Engineer: Which two sequences are we working from?

Analyst: The target is the secretion system C-terminal sorting domain-containing protein from Confluentibacter flavum, possibly only one domain of it. The binder is an antibody Fv, with a heavy chain (HC) and a light chain (LC).

Target: MVLKFGQVFEEINISIVNSMGQKIYNTTFNFSDAVTFGIGNASKGLYFVTVNTNTAETATLKFIKN

Starting binder: VH: EVQLQESGPSLVKPSQTLSLTCSVTGVSITSVVVNWIRKFPGNKFEYMGYIYDPDNIDYNPSLKSRISFTRDTSKNQFYLKLNSVTTEDTATYYCAIIQKRIWGAGTTVTVSS VL: DVVMTQSPVSLPVSLGDQASISCRSSQSLLFVSGNNFLHWFLQKPGQSPKLLIYKASNLQSGVPDRFSGSGSGTDFTFKISRVEAEDLGVYFCFQTYDYPLTFGGGTKLEIK

Predicted complex (target, then binder):
Amino acid sequence: MVLKFGQVFEEINISIVNSMGQKIYNTTFNFSDAVTFGIGNASKGLYFVTVNTNTAETATLKFIKN
Amino acid sequence: EVQLQESGPSLVKPSQTLSLTCSVTGVSITSVVVNWIRKFPGNKFEYMGYIYDPDNIDYNPSLKSRISFTRDTSKNQFYLKLNSVTTEDTATYYCAIIQKRIWGAGTTVTVSS
Amino acid sequence: DVVMTQSPVSLPVSLGDQASISCRSSQSLLFVSGNNFLHWFLQKPGQSPKLLIYKASNLQSGVPDRFSGSGSGTDFTFKISRVEAEDLGVYFCFQTYDYPLTFGGGTKLEIK
């Protein structure tokens, strides 16, 4: 999954939880205007991706792994 | 070793365009964000903005209509243009790569008749 | 814009004294990673800025350990445990939390 942000952030945090609320991924990217991440080893199902930037509020995205 | 050096005119007349060059050695400019910062007489710093690539540039709103950033990857250089200068634009101008914690030495520009 | 308020404006000291400088921001600089995007640098006359402390409390490589930084959120402190003659100059805080980047007004460290 690739997210593009229209400006460079000093830190971007990506957190992913499964449908039971278990955190399965948590990574911080530095000095980037885009991030690439995935959950290739995870089970099929619904996942929630939380994105934090040092200037933006938290955004939560739904992601379905097939 | 990464180094930055600013260059350009030391004297510019009011209403003219100020043009500065930031020369980078030790790293390809395609991999870094360059920030432009100026210091006024009296120890007051002002952030001017950054350039990552031609599609990812941010200007301080205070300068928005007068400033532009460009780059030349073949020369490994970044450029600043500031239009319609006044005496209030007299300052020392720096380029900096914040992610590598490196500043240039600065170049002093006086705007005067 | 994030307003950075730095004090004192001038700090006269004797060599060997401790020096302490305050920096306050108009909004929190604390990110979810636990990092504060507040930094300290020194500028000596005729020289380029020299970074001393990054992300509130981390000592930059090559900087003596008599320099330290502390604080979180909106209140930050910079300290020199024993001032040496080479420490004279103007100290600045600045933030990289939000654009535009903004700077404190500076603190001139000088011998009384």
């Amino acid at each position: 999954m690739v997210l593009k942000f229209g400006q460079v952030f000093e830190e971007i945090n990506i957190s992913i939880v499964n449908s039971m609320g278990q955190k399965i991924y948590n990574t911080t990217f530095n000095f980037s205007d885009a991030v690439t991440f995935g959950i290739g080893n995870a089970s099929k199902g619904l996942y929630f991706v939380t994105v934090n930037t040092n200037t933006a509020e938290t955004a939560t995205l739904k992601f379905i792994k097939n | 070793e990464v180094q930055l050096q600013e260059s350009g005119p030391s004297l510019v007349k009011p209403s003219q365009t100020l043009s500065l060059t930031c020369s980078v050695t030790g790293v390809s400019i395609t991999s870094v964000v360059v920030n432009w910062i100026r210091k006024f007489p009296g120890n007051k710093f002002e952030y001017m903005g950054y350039i990552y690539d031609p599609d990812n540039i941010d200007y301080n709103p205070s300068l928005k209509s007068r400033i532009s950033f460009t780059r030349d990857t073949s020369k490994n250089q970044f450029y600043l243009k500031l239009n319609s200068v006044t005496t209030e634009d007299t300052a020392t101008y720096y380029c900096a790569i914040i992610q590598k914690r490196i500043w240039g030495a600065g170049t002093t520009v006086t705007v005067s008749s | 814009d994030v307003v950075m308020t730095q004090s004192p404006v001038s700090l006269p000291v004797s060599l060997g004294d401790q020096a302490s400088i305050s920096c306050r921001s108009s909004q929190s600089l604390l990110f979810v990673s636990g990092n504060n995007f507040l930094h300290w640098f020194l500028q000596k006359p005729g020289q380029s800025p020299k970074l001393l402390i990054y992300k509130a409390s981390n000592l930059q490589s090559g900087v003596p350990d008599r320099f330290s930084g502390s604080g979180s959120g909106t209140d930050f402190t910079f300290k020199i445990s024993r001032v040496e003659a080479e420490d004279l100059g103007v100290y600045f805080c600045f933030q990289t939390y939000d654009y535009p980047l903004t700077f404190g007004g500076g603190t001139k460290l000088e011998i009384k």

Engineer: Which part of the target matters, and how are residues counted?

Analyst: The site combines strand residues Glu11, Asn13, Asn26, Thr28, Asn52, Thr53, Ala56 and Glu57 with loop residues Gly6, Gln7, Val8, Phe9, Glu10, Phe31, Asn54 and Thr55. Numbering runs sequentially along each chain, not by an antibody scheme. The structures and every binding outcome here come from a prediction model; none was measured in a laboratory. The starting binder has no reliably predicted placement on the target, so its contacts can't be read.

Engineer: Take LC Asn35→Ser/Phe37→Arg/Ala56→Gly/Thr96→Tyr, spread over all three light-chain CDRs. Does it turn this into a better or a worse binder?

Analyst: A worse binder, by prediction, so the start remains the running best. Neither version has a dependable pose, so the contacts can't explain the result or separate the four mutations.

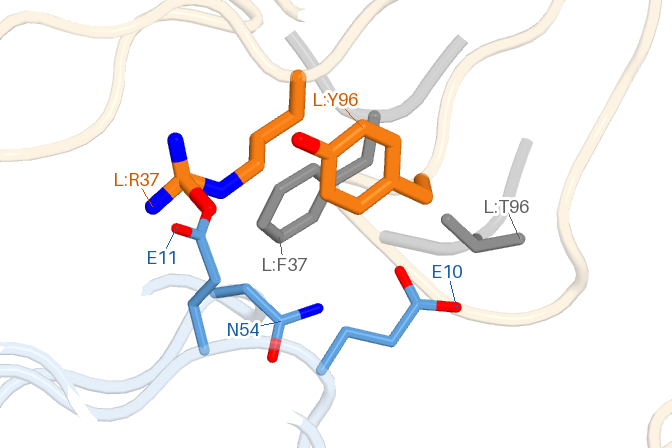
Close-up of LC Phe37→Arg and Thr96→Tyr with target Glu10, Glu11 and Asn54; the old side chains are gray, the new ones orange and the target's residues blue. The close-ups each come from a single predicted structure, whose polar contacts are dashed; the description keeps to bonds found in a majority of the models.

Engineer: If we swap in HC Asp53→Ser/LC Tyr97→Arg, in CDR-H2 and CDR-L3, does the binder hold on any differently?

Analyst: Yes, it is predicted to hold on far better, and it becomes the running best. The pose is now readable. The Arg97 side chain hydrogen-bonds to the backbone of target Asn54, and its own backbone pairs with that of Ala56. Ser53 makes no steady contact. Arginine's polar, charged side chain plausibly helps, but the two mutations were not separated.

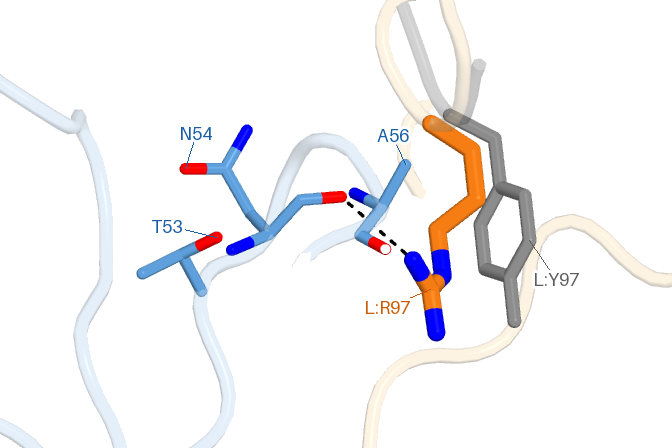
Close-up of LC Tyr97→Arg with target Thr53, Asn54 and Ala56, the old binder laid onto the new pose.

Engineer: Does HC Asn56→Ala/LC Phe37→Leu/Thr96→Ile/Tyr99→Val give better affinity than the running best has?

Analyst: No, far poorer affinity is predicted, and the running best stays. There, Asn56 in CDR-H2 hydrogen-bonds to the backbone of target Gly6, Phe37 in CDR-L1 packs against Glu10, Glu11 and Asn54, and Tyr99 in CDR-L3 packs against Thr55. Thr96, also in CDR-L3, bonds to Asn54 through its backbone. The variant has no trustworthy pose. Losing two aromatic rings and a polar side chain may contribute, though no single mutation can be blamed.

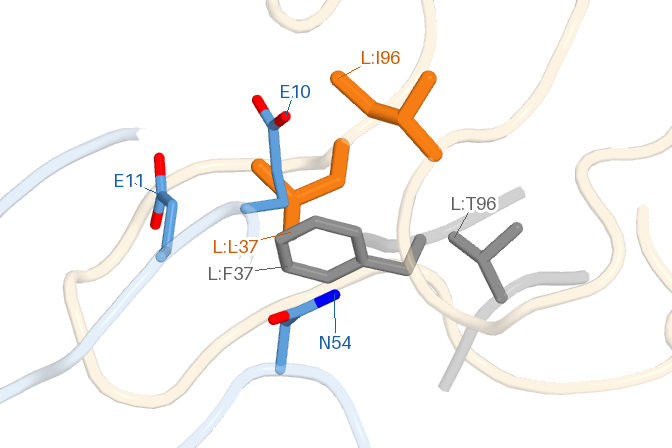
Close-up of LC Phe37→Leu and Thr96→Ile with target Glu10, Glu11 and Asn54.

Engineer: Next, HC Lys100→Arg/LC Gln60→Asp/Arg97→Tyr/Asp98→Gln. Better binder or worse?

Analyst: A far worse binder, by prediction; the running best is unchanged. It uses Arg97 to bond with Asn54 and Ala56, while neighboring Asp98 packs against Ala56. Lys100 in CDR-H3 only grazes target Phe31, and Gln60 in CDR-L2 has no steady contact. The new contacts are unreadable. Removing arginine's charge is a plausible factor, but three other mutations came with it.

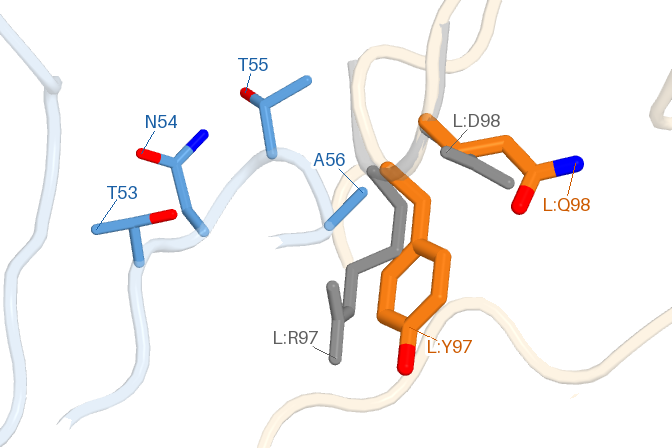
Close-up of LC Arg97→Tyr and Asp98→Gln with target Thr53, Asn54, Thr55 and Ala56, the variant laid onto the earlier design's pose.

Engineer: With HC Lys100→Arg/LC Phe37→Glu, is the hold any different?

Analyst: Yes, the model expects it to be far weaker, so the running best stays. Phe37 packs beside two target acids, Glu10 and Glu11, whereas Lys100 has only its slight touch on Phe31. The variant's pose is not dependable. A likely reason is that glutamate swaps an aromatic ring for negative charge near those acids, though the Lys100 change is not ruled out.

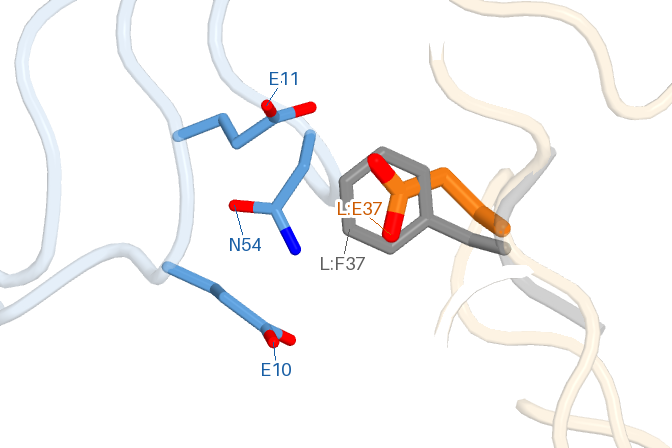
Close-up of LC Phe37→Glu with target Glu10, Glu11 and Asn54.

Engineer: Does HC Lys100→Arg/LC Phe31→Trp/Ser33→Leu/Asp98→Arg improve affinity over the running best?

Analyst: No, the predicted affinity is far poorer, and the mutations are not kept. In CDR-L1 of the running best, Phe31 packs across target Glu11, Asn13, Asn52, Thr53 and Asn54, while Ser33 hydrogen-bonds to Glu11 and packs against Thr28. Asp98 rests on Ala56, and Lys100 adds little. No new contacts can be trusted. Leucine can't replace serine's side-chain hydrogen bond, which may matter, but the effects are entangled.

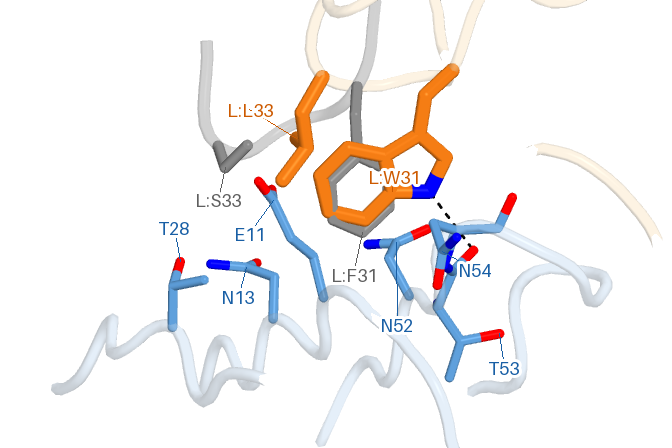
Close-up of LC Phe31→Trp and Ser33→Leu with target Glu11, Asn13, Thr28, Asn52, Thr53 and Asn54.

Engineer: What about HC Tyr50→Phe/Tyr52→Ser/LC Ser33→Glu/Phe37→Leu: a better or a worse binder?

Analyst: Far worse, according to the prediction, leaving the running best in place. In CDR-H2, Tyr50 hydrogen-bonds to target Gln7, and Tyr52 packs against Gly6, Gln7 and Val8. In CDR-L1, Ser33 bonds to Glu11 and Phe37 packs nearby. The variant can't be placed confidently. Phenylalanine lacks tyrosine's hydroxyl, and Ser33→Glu puts an acid near an acid; either could hurt, but neither is isolated.

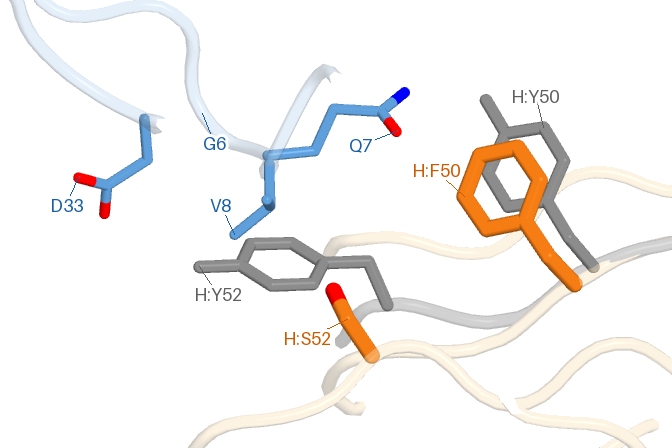
Close-up of HC Tyr52→Ser and Tyr50→Phe with target Gly6, Gln7, Val8 and Asp33, the variant laid onto the earlier design's pose.

Engineer: If HC Asn56→Leu/LC Phe37→Asn goes in, does the binder keep its grip?

Analyst: No, it is predicted to lose hold by a large margin, and the running best stands. Asn56 supplies a side-chain hydrogen bond to the backbone of Gly6, and Phe37 supplies packing on Glu10, Glu11 and Asn54. With no reliable new pose, the inference is simple: leucine can't make that bond, and asparagine has no aromatic ring. Their shares remain unknown.

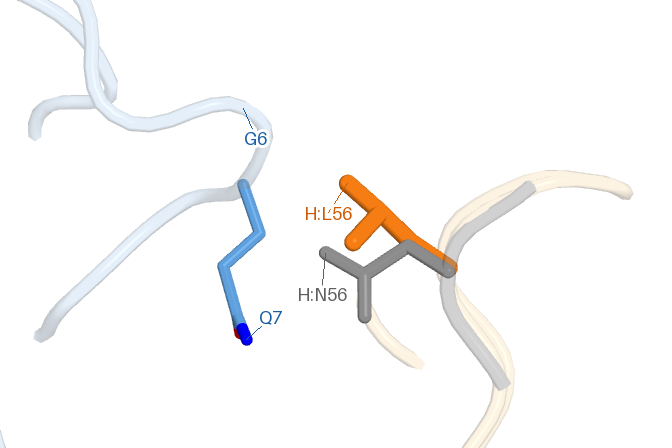
Close-up of HC Asn56→Leu with target Gly6 and Gln7, the variant laid onto the earlier design's pose.

Engineer: Does HC Asn56→Phe/LC Tyr99→Leu have better affinity?

Analyst: No, poorer affinity is predicted, and the running best is retained. Asn56 bonds to the Gly6 backbone, and Tyr99 in CDR-L3 packs against Thr55. The replacements have no dependable contacts. Phenylalanine is bulky and can't form asparagine's side-chain hydrogen bond, a possible cause that the paired Tyr99 change leaves unproven.

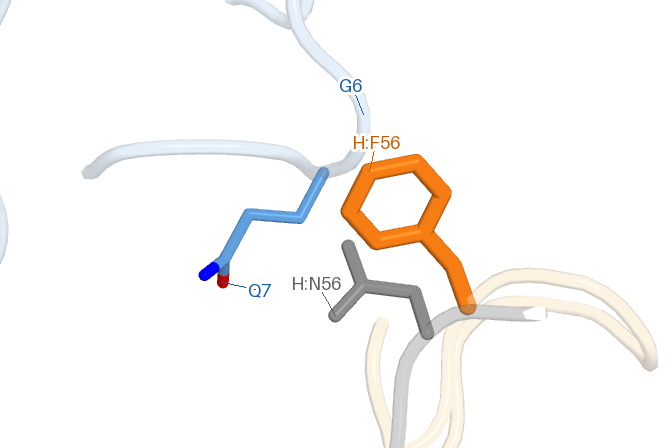
Close-up of HC Asn56→Phe with target Gly6 and Gln7.

Engineer: Consider LC Ser33→Ile/Thr96→Asn. Which way does it move the binder?

Analyst: To a far worse binder, by prediction, so neither mutation is carried forward. Ser33 contacts Glu11 and Thr28; Thr96 reaches Asn54 through its backbone. The variant's pose is uncertain. Isoleucine's loss of the polar hydroxyl at 33 is a reasonable suspect. The Thr96 contact doesn't explain why its side chain would matter.

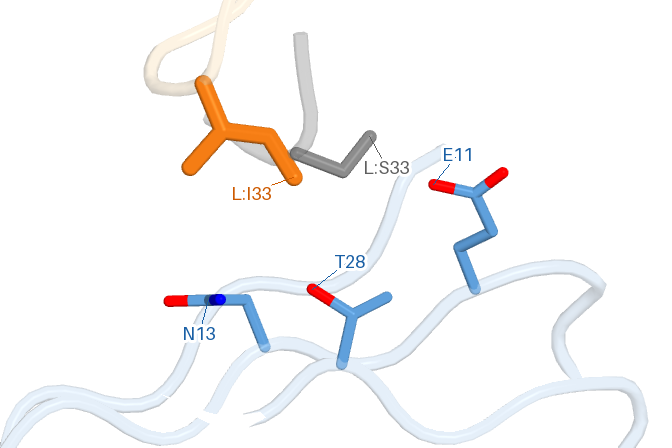
Close-up of LC Ser33→Ile with target Glu11, Asn13 and Thr28, the variant laid onto the earlier design's pose.

Engineer: With HC Val32→Asp/Asn56→Ser, in CDR-H1 and CDR-H2, does the hold change?

Analyst: Yes, the binder is predicted to hold on better, and this becomes the running best. Ser56 keeps the hydrogen bond to the backbone of Gly6, while position 32 has no steady contact before or after. Unchanged HC Tyr52 gains a hydrogen bond to target Asp33. Serine is smaller yet still polar, which may suit this spot, but the gain can't be assigned to either mutation.

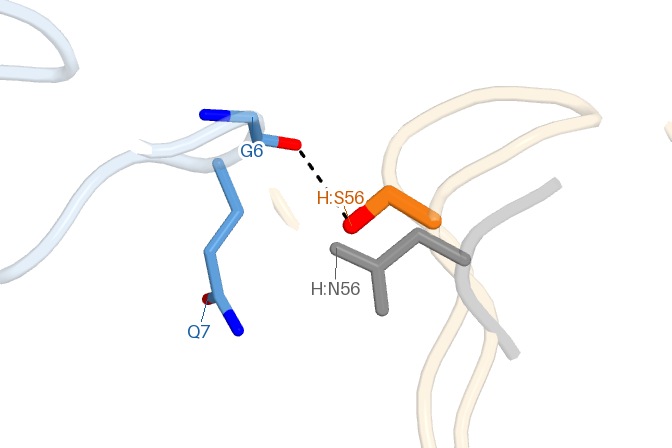
Close-up of HC Asn56→Ser with target Gly6 and Gln7.

Engineer: Does LC Phe31→Met/Asp98→Tyr raise affinity above that?

Analyst: No, far poorer affinity is predicted; the running best holds its place. Phe31 packs broadly over Glu11, Asn13 and Asn52 through Asn54, whereas Asp98 now makes only light contact with Asn54, Thr55 and Ala56. The new pose is unclear. Losing the aromatic ring at 31 is the likelier problem, though the mutations were tested together.

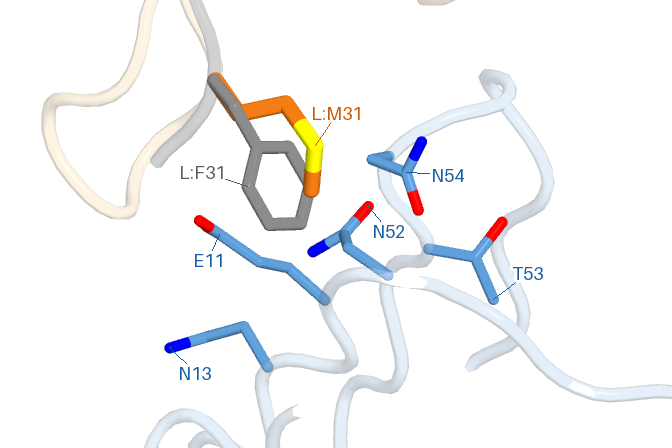
Close-up of LC Phe31→Met with target Glu11, Asn13, Asn52, Thr53 and Asn54, the variant laid onto the earlier design's pose.

Engineer: Is HC Ser56→Thr/LC Phe37→Trp a better or a worse binder?

Analyst: A far worse one, the model predicts, so both positions stay as they were. Ser56 bonds to the Gly6 backbone, and Phe37 packs on Glu10, Glu11 and Asn54. The variant's contacts can't be read. Both replacements keep the general chemistry but are larger, so limited space is a possible reason, without showing which one matters.

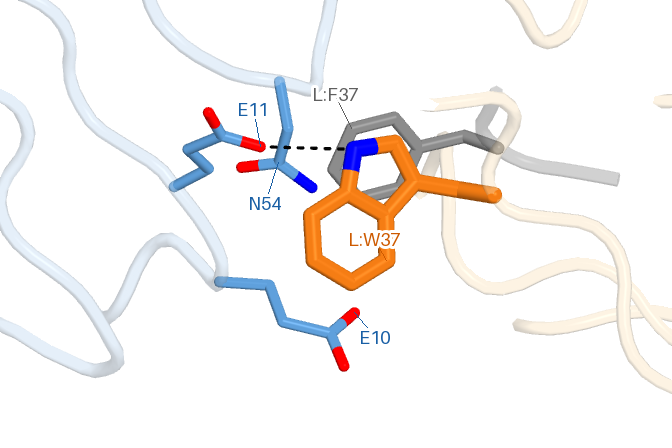
Close-up of LC Phe37→Trp with target Glu10, Glu11 and Asn54.

Engineer: If we introduce HC Val33→Tyr/Asp58→Tyr/Lys100→Leu/LC Asp98→Gln, does the binder hold differently?

Analyst: Yes, it is predicted to hold on far better, and all four mutations enter the running best. In CDR-H1, Val33 only brushed Gln7 and Val8; Tyr33 hydrogen-bonds to Gln7 and to the backbone of Val8. Tyr52 also gains a bond to the Val8 backbone, and Ser56 one to Gln7, while some tyrosine packing is lost. Tyr58 and Leu100 make no steady contact, and Gln98 touches the target as lightly as Asp98 did. Tyrosine's polar hydroxyl at 33 plausibly helps, but the gain belongs to the set.

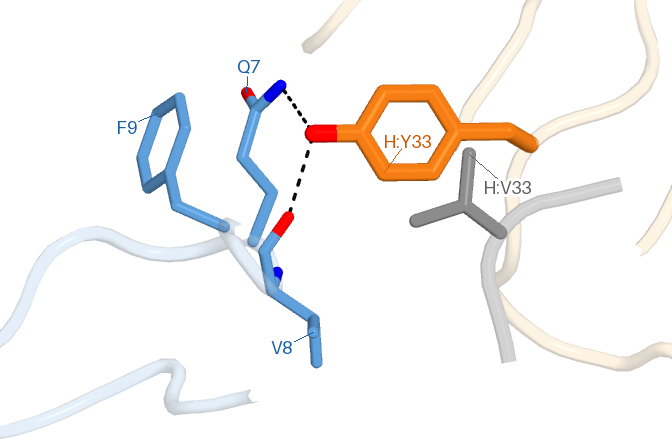
Close-up of HC Val33→Tyr with target Gln7, Val8 and Phe9.

Engineer: Does HC Tyr50→His/Tyr52→His/LC Val32→Leu/Arg97→Met give better affinity than this running best?

Analyst: No, far poorer affinity is predicted, and nothing changes in the running best. Tyr50 bonds to Gln7, Tyr52 packs there and bonds to the Val8 backbone, LC Val32 packs against Asn13, and Arg97 bonds to the Asn54 backbone. The variant has no reliable pose. Methionine lacks arginine's charge and hydrogen-bonding ability, one possible cause among four changes.

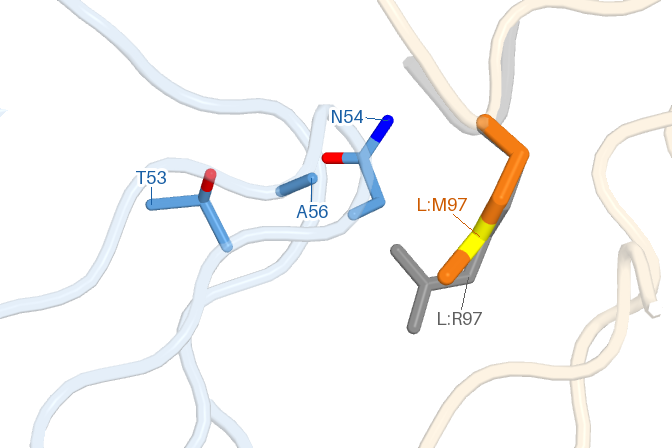
Close-up of LC Arg97→Met with target Thr53, Asn54 and Ala56, the variant laid onto the earlier design's pose.

Engineer: And HC Tyr50→Lys/LC Lys55→Arg: better or worse?

Analyst: A far worse binder, by prediction, and the running best survives. This pose is readable. Lys50 keeps the hydrogen bond to Gln7, but HC Tyr33 and Tyr52 lose theirs to the Val8 backbone. In CDR-L2, Lys55 has salt bridges with Glu10 and Glu11; Arg55 keeps only the one with Glu10. Losing the aromatic ring at 50 may disturb the neighboring tyrosines, but the pair doesn't isolate that.

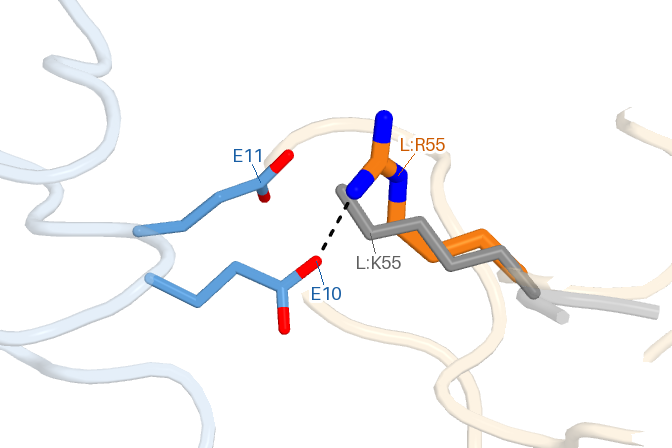
Close-up of LC Lys55→Arg with target Glu10 and Glu11.

Engineer: Which design is best overall?

Analyst: The one carrying HC Val32→Asp/Val33→Tyr/Asp53→Ser/Asn56→Ser/Asp58→Tyr/Lys100→Leu and LC Tyr97→Arg/Asp98→Gln. It is predicted to bind far better than the start, with a confident interface.

Final binder: VH: EVQLQESGPSLVKPSQTLSLTCSVTGVSITSDYVNWIRKFPGNKFEYMGYIYSPDSIYYNPSLKSRISFTRDTSKNQFYLKLNSVTTEDTATYYCAIIQLRIWGAGTTVTVSS VL: DVVMTQSPVSLPVSLGDQASISCRSSQSLLFVSGNNFLHWFLQKPGQSPKLLIYKASNLQSGVPDRFSGSGSGTDFTFKISRVEAEDLGVYFCFQTRQYPLTFGGGTKLEIK

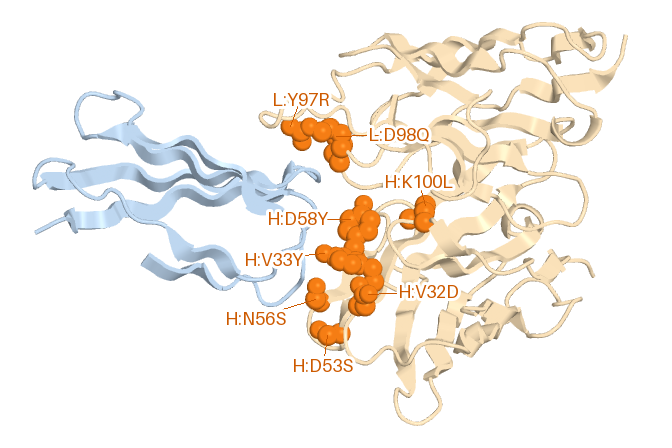
The whole final complex, with the target pale blue, the binder pale orange and the side chains that differ from the start shown as orange spheres.

Engineer: So what does this target want from a binder?

Analyst: On the heavy chain, the predictions favor tyrosines at 33, 50 and 52 around Gln7 and Val8, with a small polar serine at 56. Lys50 shows that keeping the Gln7 bond alone may not be enough. At 56, the sets with alanine, leucine, phenylalanine or threonine all fare worse.

On the light chain, they favor phenylalanine at 31 and 37, serine at 33, lysine at 55 facing Glu10 and Glu11, arginine at 97 and tyrosine at 99. Avoid trading Phe37 for a charged, smaller or bulkier residue, or Ser33 for a greasy or acidic one: every set that does so is predicted to be worse. Thr96 is best left alone, although its contact runs through the backbone. Position 98 is less clear, since glutamine appears in both a losing set and the best design. Because the mutations always came in groups, these are preferences to test singly, not settled rules.